The target was a DUF3617 family protein from Cohaesibacter, possibly just one domain of it. The site lay almost entirely on beta strands, where exposed aromatic side chains sat among small polar and charged ones.

The target sequence: MASLLKATLLLFGLMGLMTTSVAAQSESCVQSRTIGNWENPFAGNRSDLTKLEVRAICNDQTVPHIQIKAYTACAPRDCTWGRSIAHRFDDTSFQVSYRTFFAKRTVTVSINGKRMDAQVFDDYHDRRKPDEMRKFVLWKK

The starting binder, a nanobody numbered sequentially along its chain: QVQLVESGGGLVQAEGSLRLSCLVSGDYFKIYFLGWYRQAPGKQREFVARIFSNDFKVYADSVRGRFTISKDNSKKTLYLQMGSLQPEDTAVYYCRLFSGREYWGQGTQVTVSS

Folding the sequences together gives this model.
């Protein structure tokens, strides 16, 4: 009787810990001010970077993957370069690449408080077109 | 073993200028970025400036327009040119290297008198 009750309590305790661990791991995995929407209200030219959406992917990993979706100025509404996994330098600095129709775009970001400095390096597929380097400032929303 | 050694700190009057140096030595895998951080008495260490290997430079709002970060790869030296210094810039300034892991220097004291 006592040993069966102890075994039952241990099994229920382990099940509870597993569900609690999933919830706790989800919270500890995504507790950074870098996560969220970063917007450039001063985008004035076509293809200017208008938004970066920074997300963490916490699939049972101890170190989350950082995913970034990029948006650009387009009519009638923003275009997107899609969503890609970022290379993480540290908690505030990332680099991510997108293969778009005209160019490979590499975005390097550095975050300080509510400000993000971003560099876009455009490596055009047409070898007659020179590479471009563009800089943007985005703000946490 | 990687070492970062800061120099060029000291006492300077308000509106003055200083140039900090950080000599990087030892075996590191790859430089992703170098940076300057500072810590005033009783405050948390704060970001000042960062330079990526491709010369992309980033500054804290409080120093933008007054400070300039640069590097000389041949001398393995990081610089911080500080202009229009104010008493609020008084702090210990630290050099940081990120090369897959972070490395910190011992710091150099900058004191700005009014």
């Amino acid at each position: 009787m006592a040993s069966l009750l102890k075994a039952t309590l241990l099994l229920f305790g382990l099940m509870g810990l597993m569900t609690t661990s999933v919830a706790a791991q989800s919270e500890s995995c995504v507790q950074s001010r870098t996560i969220g929407n970063w917007e450039n209200p001063f985008a004035g030219n076509r293809s200017d970077l208008t938004k970066l959406e920074v997300r963490a992917i916490c699939n049972d990993q101890t170190v989350p993957h950082i995913q970034i979706k990029a948006y650009t100025a387009c009519a009638p509404r923003d275009c997107t370069w899609g969503r890609s996994i970022a290379h993480r330098f540290d908690d505030t600095s990332f680099q991510v690449s997108y293969r778009t129709f005209f160019a490979k775009r590499t975005v390097t970001v550095s975050i300080n408080g509510k400000r993000m400095d971003a560099q876009v390096f455009d490596d055009y597929h047409d070898r007659r077109k020179p590479d471009e380097m563009r800089k943007f400032v985005l703000w946490k929303k | 073993q990687v070492q970062l050694v800061e120099s060029g700190g000291g006492l300077v009057q308000a509106e003055g200028s200083l140039r900090l140096s950080c000599l990087v030595s030892g075996d590191y895998f790859k430089i992703y970025f170098l940076g300057w951080y500072r810590q005033a008495p009783g405050k948390q260490r704060e970001f000042v400036a960062r330079i990526f290997s491709n010369d992309f430079k980033v500054y804290a709002d409080s120093v933008r327009g007054r400070f300039t970060i640069s590097k000389d790869n041949s001398k393995k030296t990081l610089y911080l040119q500080m202009g229009s210094l104010q008493p609020e810039d008084t702090a210990v300034y630290y050099c940081r290297l990120f090369s897959g892991r972070e490395y910190w220097g011992q710091g150099t004291q900058v004191t700005v008198s009014s």

Every structure and every shift in binding described here came from a model's prediction for that variant, and none was measured. At the start, the binder's CDR1 and CDR3 gathered around target Phe89 and Asp90, while CDR2 stretched from Ser93 across to Gln119. This design was the first running best.

The first trial made two CDR2 changes, R50Y and N54D. Binder Arg50 had hydrogen-bonded to target Ser93 and Ser110, and Asn54 to Gln119. The pair was predicted to diminish binding sharply, leaving no reliable docked structure. Tyrosine lacks arginine's flexible reach and multiple donors, and aspartate cannot donate as asparagine does, so either loss could have mattered.

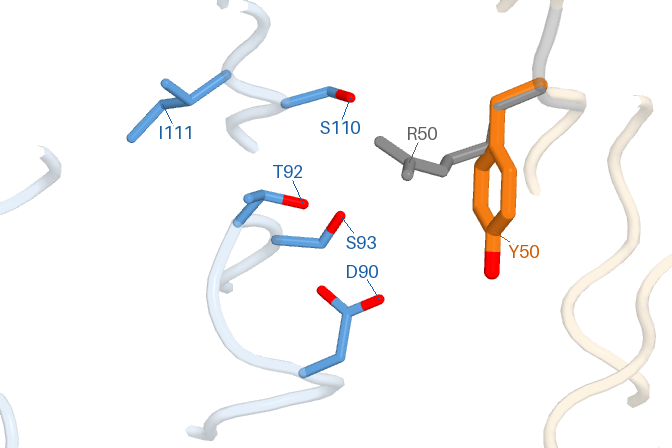
R50Y overlaid on the earlier pose near Ser93 and Ser110, with the old side chain gray, the new one orange and target residues blue. In every panel, a dashed line is a polar contact in that particular model; only those that persist from model to model count as bonds in the text.

The second trial combined Y32F, F52Y, R96S and F98L. All three original aromatics had rested on target Phe89, Phe52 also touched Ser93, Thr108 and Ser110, and Arg96 formed a salt bridge with Asp90. The set was expected to reduce affinity greatly, and the binder could not be placed with confidence. Losing the salt bridge was one plausible cause among several.

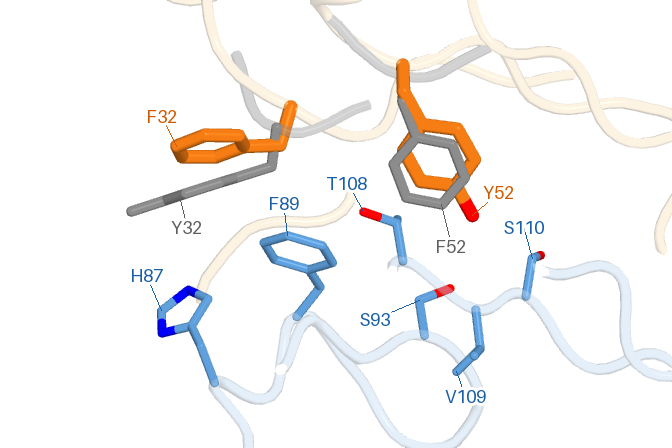
F52Y and Y32F overlaid on the earlier pose near target Phe89, Ser93 and Thr108.

Next came R50Y, F56H, V58R and F98W. Besides the serine bonds of Arg50, this involved Phe56, lying over target Thr108, Asp117, Ala118 and Gln119; Val58, against Ser110 and Asp117; and Phe98, against Phe89. The combination was predicted to be very harmful. No dependable complex emerged, perhaps because so much of CDR2's contact surface had changed shape and polarity.

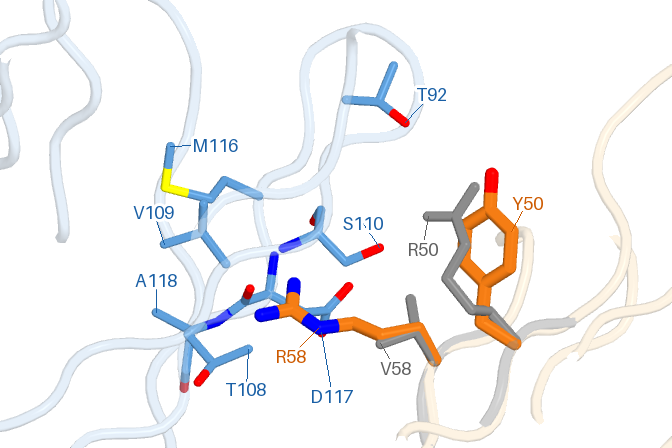
R50Y and V58R overlaid on the earlier pose near target Thr92, Ser110 and Asp117.

The fourth trial tested I31T in CDR1 and D55G in CDR2, where neither original residue touched the target consistently. Binding was predicted to diminish steeply, with no trustworthy placement. The contacts did not explain this, although glycine might have loosened the loop.

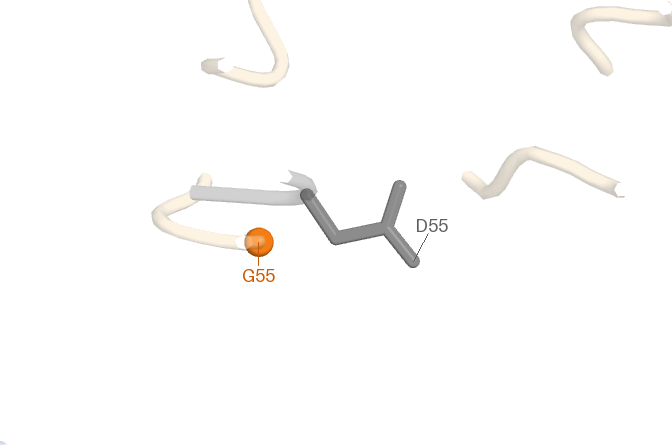
D55G, with no target residue close enough to draw.

The fifth brought together I31T, F33D, V58T and F98Y. Binder Ile31 had no regular partner, Phe33 lay against target Phe89 and Asp90, Val58 against Ser110 and Asp117, and Phe98 against Phe89. These changes were expected to reduce affinity severely, and the docking became uncertain. An aspartate beside Asp90 might have been repelled, though I31T, shared with the previous trial, was also suspect.

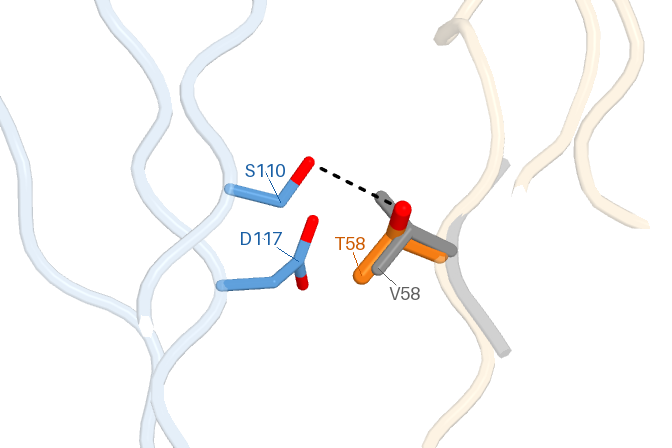
V58T beside target Ser110 and Asp117.

In the sixth trial, Y32H and F56I replaced one ring on target Phe89 and another over Thr108 and Asp117 through Gln119. The pair was predicted to be highly harmful and gave no credible complex. Both replacements were smaller, and branched isoleucine may have covered the strands less well than a flat ring.

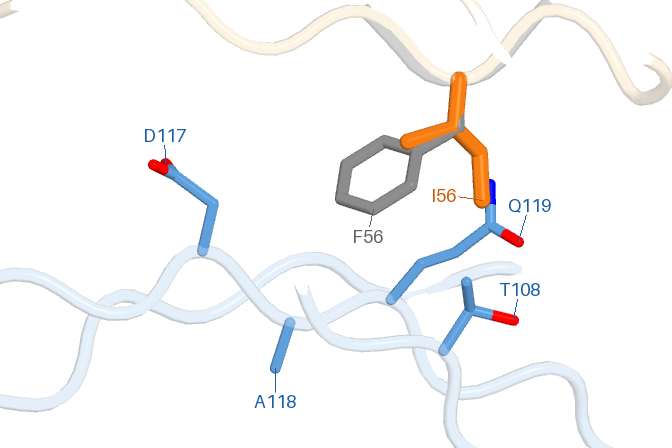
F56I overlaid on the earlier pose near target Thr108, Asp117, Ala118 and Gln119.

The seventh joined Y32R, F33T, F56M and F98W, altering three binder rings around target Phe89 and the ring over Ala118. A large reduction in affinity was expected, and the model found no convincing arrangement. Disturbing both aromatic patches at once was a likely reason.

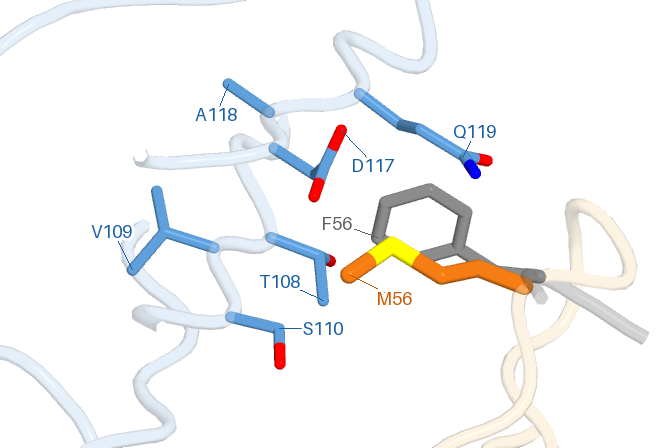
F56M near target Thr108, Asp117 and Gln119.

The eighth paired F52Y with F56T. The two CDR2 phenylalanines had shared target Thr108, together spanning the surface from Phe89 to Gln119. This was predicted to diminish binding greatly, leaving the binder's position unresolved. The added hydroxyl at 52 may have lacked room, or threonine may have been too small at 56.

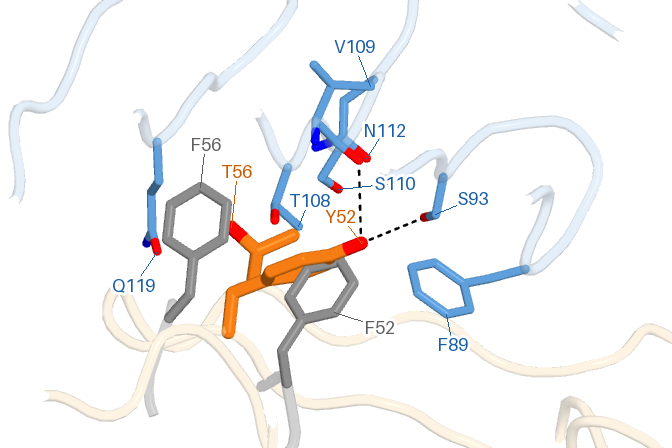
F52Y and F56T near target Phe89, Thr108 and Gln119.

The ninth trial, R50Y with R96K, changed the arginine bonded to target Ser93 and Ser110 and the one paired with Asp90. It was predicted to be strongly harmful, with no reliable docking. Lysine kept the charge at 96, which pointed toward the recurring R50Y, but that change was never tested alone.

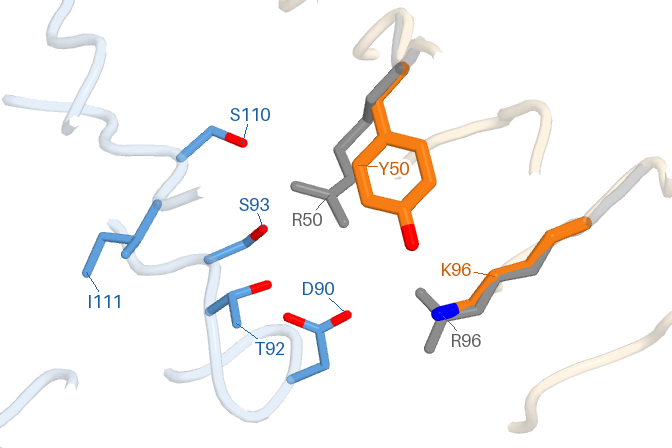
R50Y and R96K overlaid on the earlier pose near target Asp90, Ser93 and Ser110.

The tenth returned to the CDR2 rings flanking target Thr108, with F52Y and F56N. Affinity was expected to be much reduced, and the complex was again uncertain. Like threonine, asparagine offered little nonpolar surface, though F52Y remained an equally possible cause.

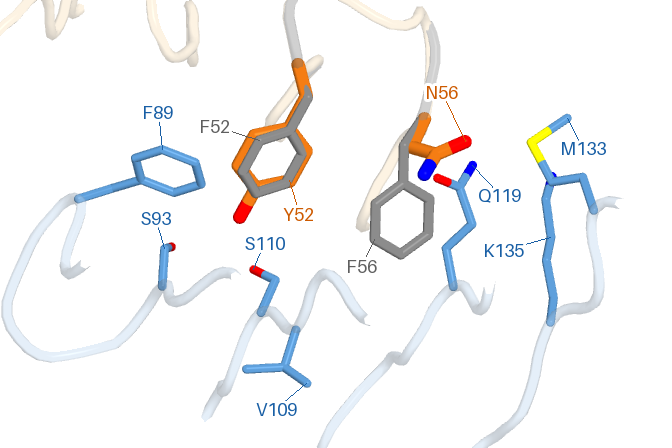
F52Y and F56N near target Phe89, Ser110 and Gln119.

The eleventh combined F33M, F52V, F56R and F98Y. Binder Phe33, Phe52 and Phe98 had all touched target Phe89, while Phe56 covered Thr108 and its neighbors. The set was predicted to diminish binding drastically and produced no firm placement. Removing three rings probably cost too much packing.

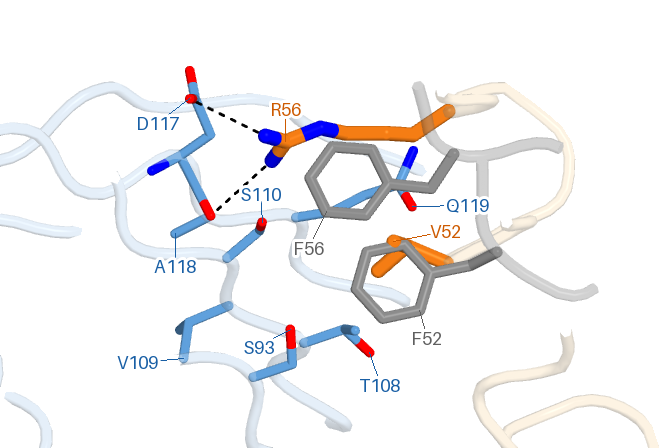
F56R and F52V near target Ser93, Thr108 and Asp117.

The twelfth trial made N54Y and F98Y, where binder Asn54 had hydrogen-bonded to target Gln119 and Phe98 had leaned on Phe89. The pair was expected to enhance affinity and became the running best. Tyr54 lay against Gln119, Phe121 and Met133, Tyr98 stayed on Phe89, and Arg50 gained a hydrogen bond to Thr92. Reaching a new hydrophobic patch seemed the likeliest benefit, although the two changes were not separated.

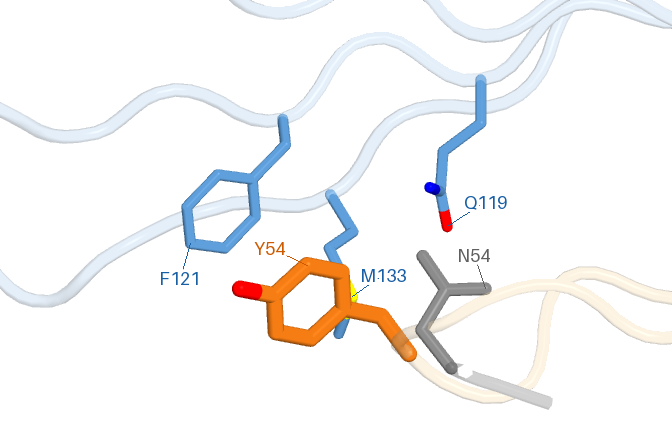
N54Y beside target Gln119, Phe121 and Met133.

On that design, the thirteenth tried S53N and V58T. Binder Ser53 had only grazed target Gln119, and Val58 rested on Ser110 and Asp117. The changes were predicted to be harmless but no real advance, so the running best stood. Asn53 still only brushed Gln119, while Thr58 kept its packing and hydrogen-bonded to Ser110. Binder Tyr37 also bonded to Asp90, and Arg96 to the Phe89 backbone. These bonds may merely have replaced bonds to water.

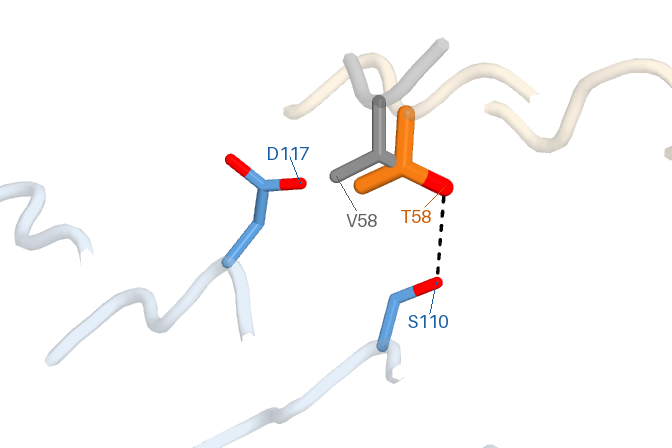
V58T next to target Ser110 and Asp117.

The fourteenth took S53N and V58T again, adding F29Q and F33L in CDR1. Binder Phe29 had no lasting target contact, and Phe33 lay on target Phe89. This set was predicted to boost binding, and all four changes were carried forward. Gln29 stayed clear, Leu33 kept the Phe89 contact, Asn53 hydrogen-bonded to Gln95 and Thr58 to Ser110. The Tyr37 and Arg96 bonds reappeared, binder Asp61 met Asn112, and Phe56 lost a contact with Lys135. Comparison with the previous trial implicated one or both CDR1 changes, perhaps by letting the binder settle more closely.

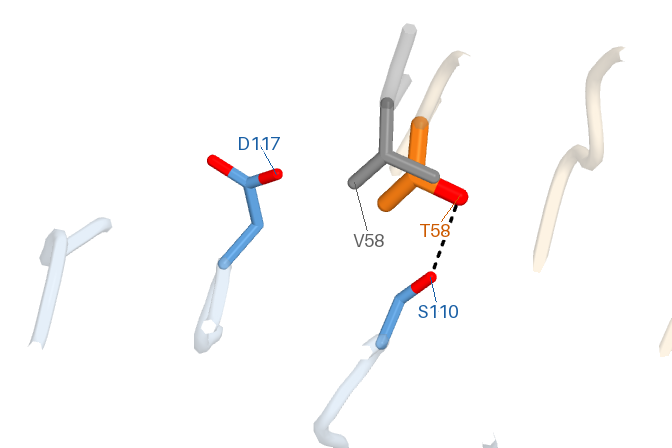
V58T with target Ser110 and Asp117.

The fifteenth tested Y32D, N53A, Y54V and Y98F. Binder Tyr32 had touched target Phe89, Asn53 bonded to Gln95, and Tyr54 covered Phe121 and Met133. Tyr98 by now lay against Phe89 and His87, hydrogen-bonding to the latter. The set was predicted to be harmful and was not kept. Asp32 and Phe98 still touched Phe89, but the Gln95 and His87 bonds vanished, and Val54 reached only Met133. Arg50 also lost its Ser93 bond. Trimming these side chains probably gave up several useful contacts together.

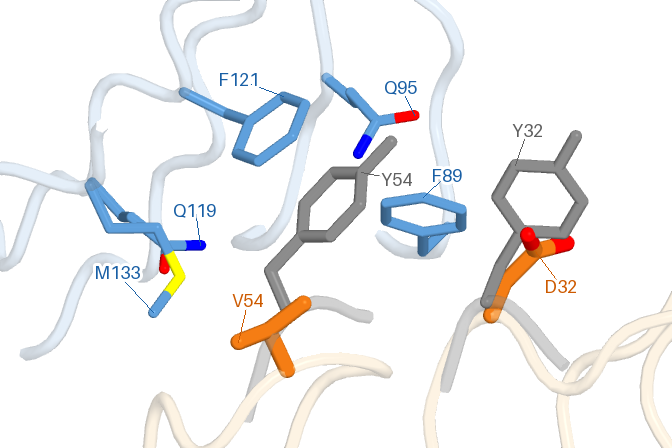
Y54V and Y32D near target Phe89, Phe121 and Met133.

The sixteenth made K30S and K57T, replacing two binder lysines with no steady partner on the target. The pair was expected to enhance affinity and joined the running best. Neither new residue made a stable contact, though the backbone of binder Asp61 gained a hydrogen bond to Asn112 and Phe52 slipped off Ser110. The effect seemed indirect, perhaps through loop shape or reduced positive charge.

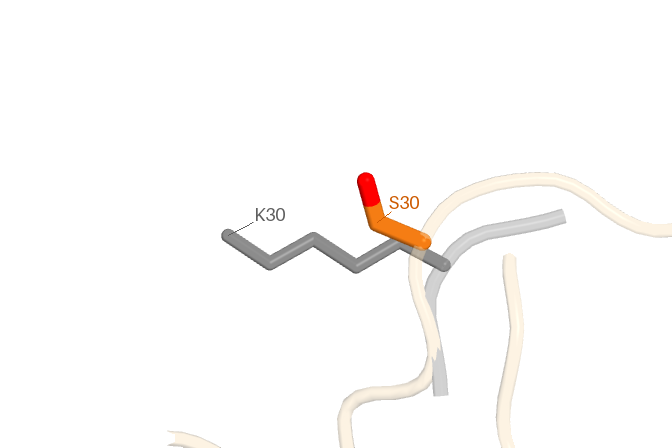
K30S, with no target residue near enough to show.

The seventeenth tried Y32L and F56L, at the rings lying on target Phe89 and over Thr108 and Asp117 through Gln119. It was predicted to diminish binding heavily, with no dependable complex, and the running best stayed. Leucine kept hydrophobic character, so flat shape or size may have mattered at one or both positions.

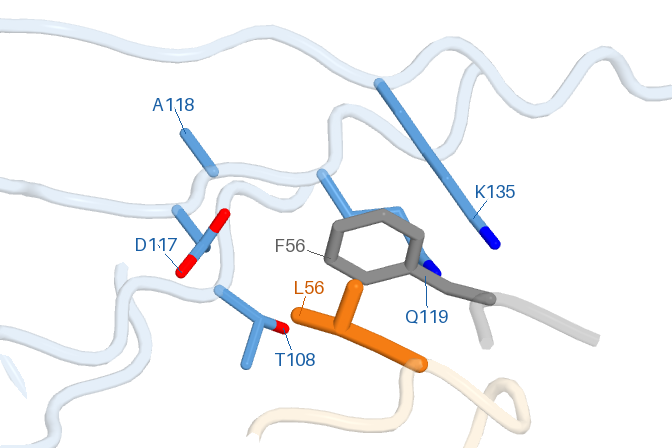
F56L overlaid on the earlier pose near target Thr108, Asp117, Ala118 and Gln119.

The best design overall came from the sixteenth trial and carried F29Q, K30S, F33L, S53N, N54Y, K57T, V58T and F98Y. It was expected to have far higher affinity than the start, with a confidently modelled interface.

Its sequence: QVQLVESGGGLVQAEGSLRLSCLVSGDYQSIYLLGWYRQAPGKQREFVARIFNYDFTTYADSVRGRFTISKDNSKKTLYLQMGSLQPEDTAVYYCRLYSGREYWGQGTQVTVSS

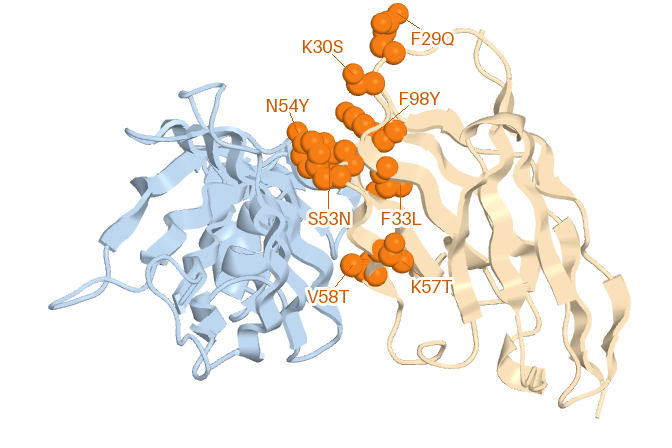
The whole final complex, with the target pale blue, the binder pale orange and side chains that differ from the start as orange spheres.

So what did this target want? The predictions favored surrounding target Phe89 with aromatic side chains at binder positions 32, 52 and 98, with leucine sufficient at 33. They favored a flat phenylalanine at 56 over Thr108 and Ala118, and a large ring at 54 reaching Phe121 and Met133.

Among polar contacts, they favored arginines at 50 and 96, both paired with target Asp90 in the best design, with Arg50 also bonding to Thr92, Ser93 and Ser110. Binder Asn53, Thr58 and Tyr98 supplied hydrogen bonds to Gln95, Ser110 and His87, while the framework met Asp90, Asn112 and Asp117.

The predictions argued against replacing binder Arg50, Phe52 or Phe56, shrinking the rings at 32 and 54, placing an acid beside target Asp90, or assuming that residues outside the contact surface were free to change. Because every trial combined changes, these preferences remained inferences.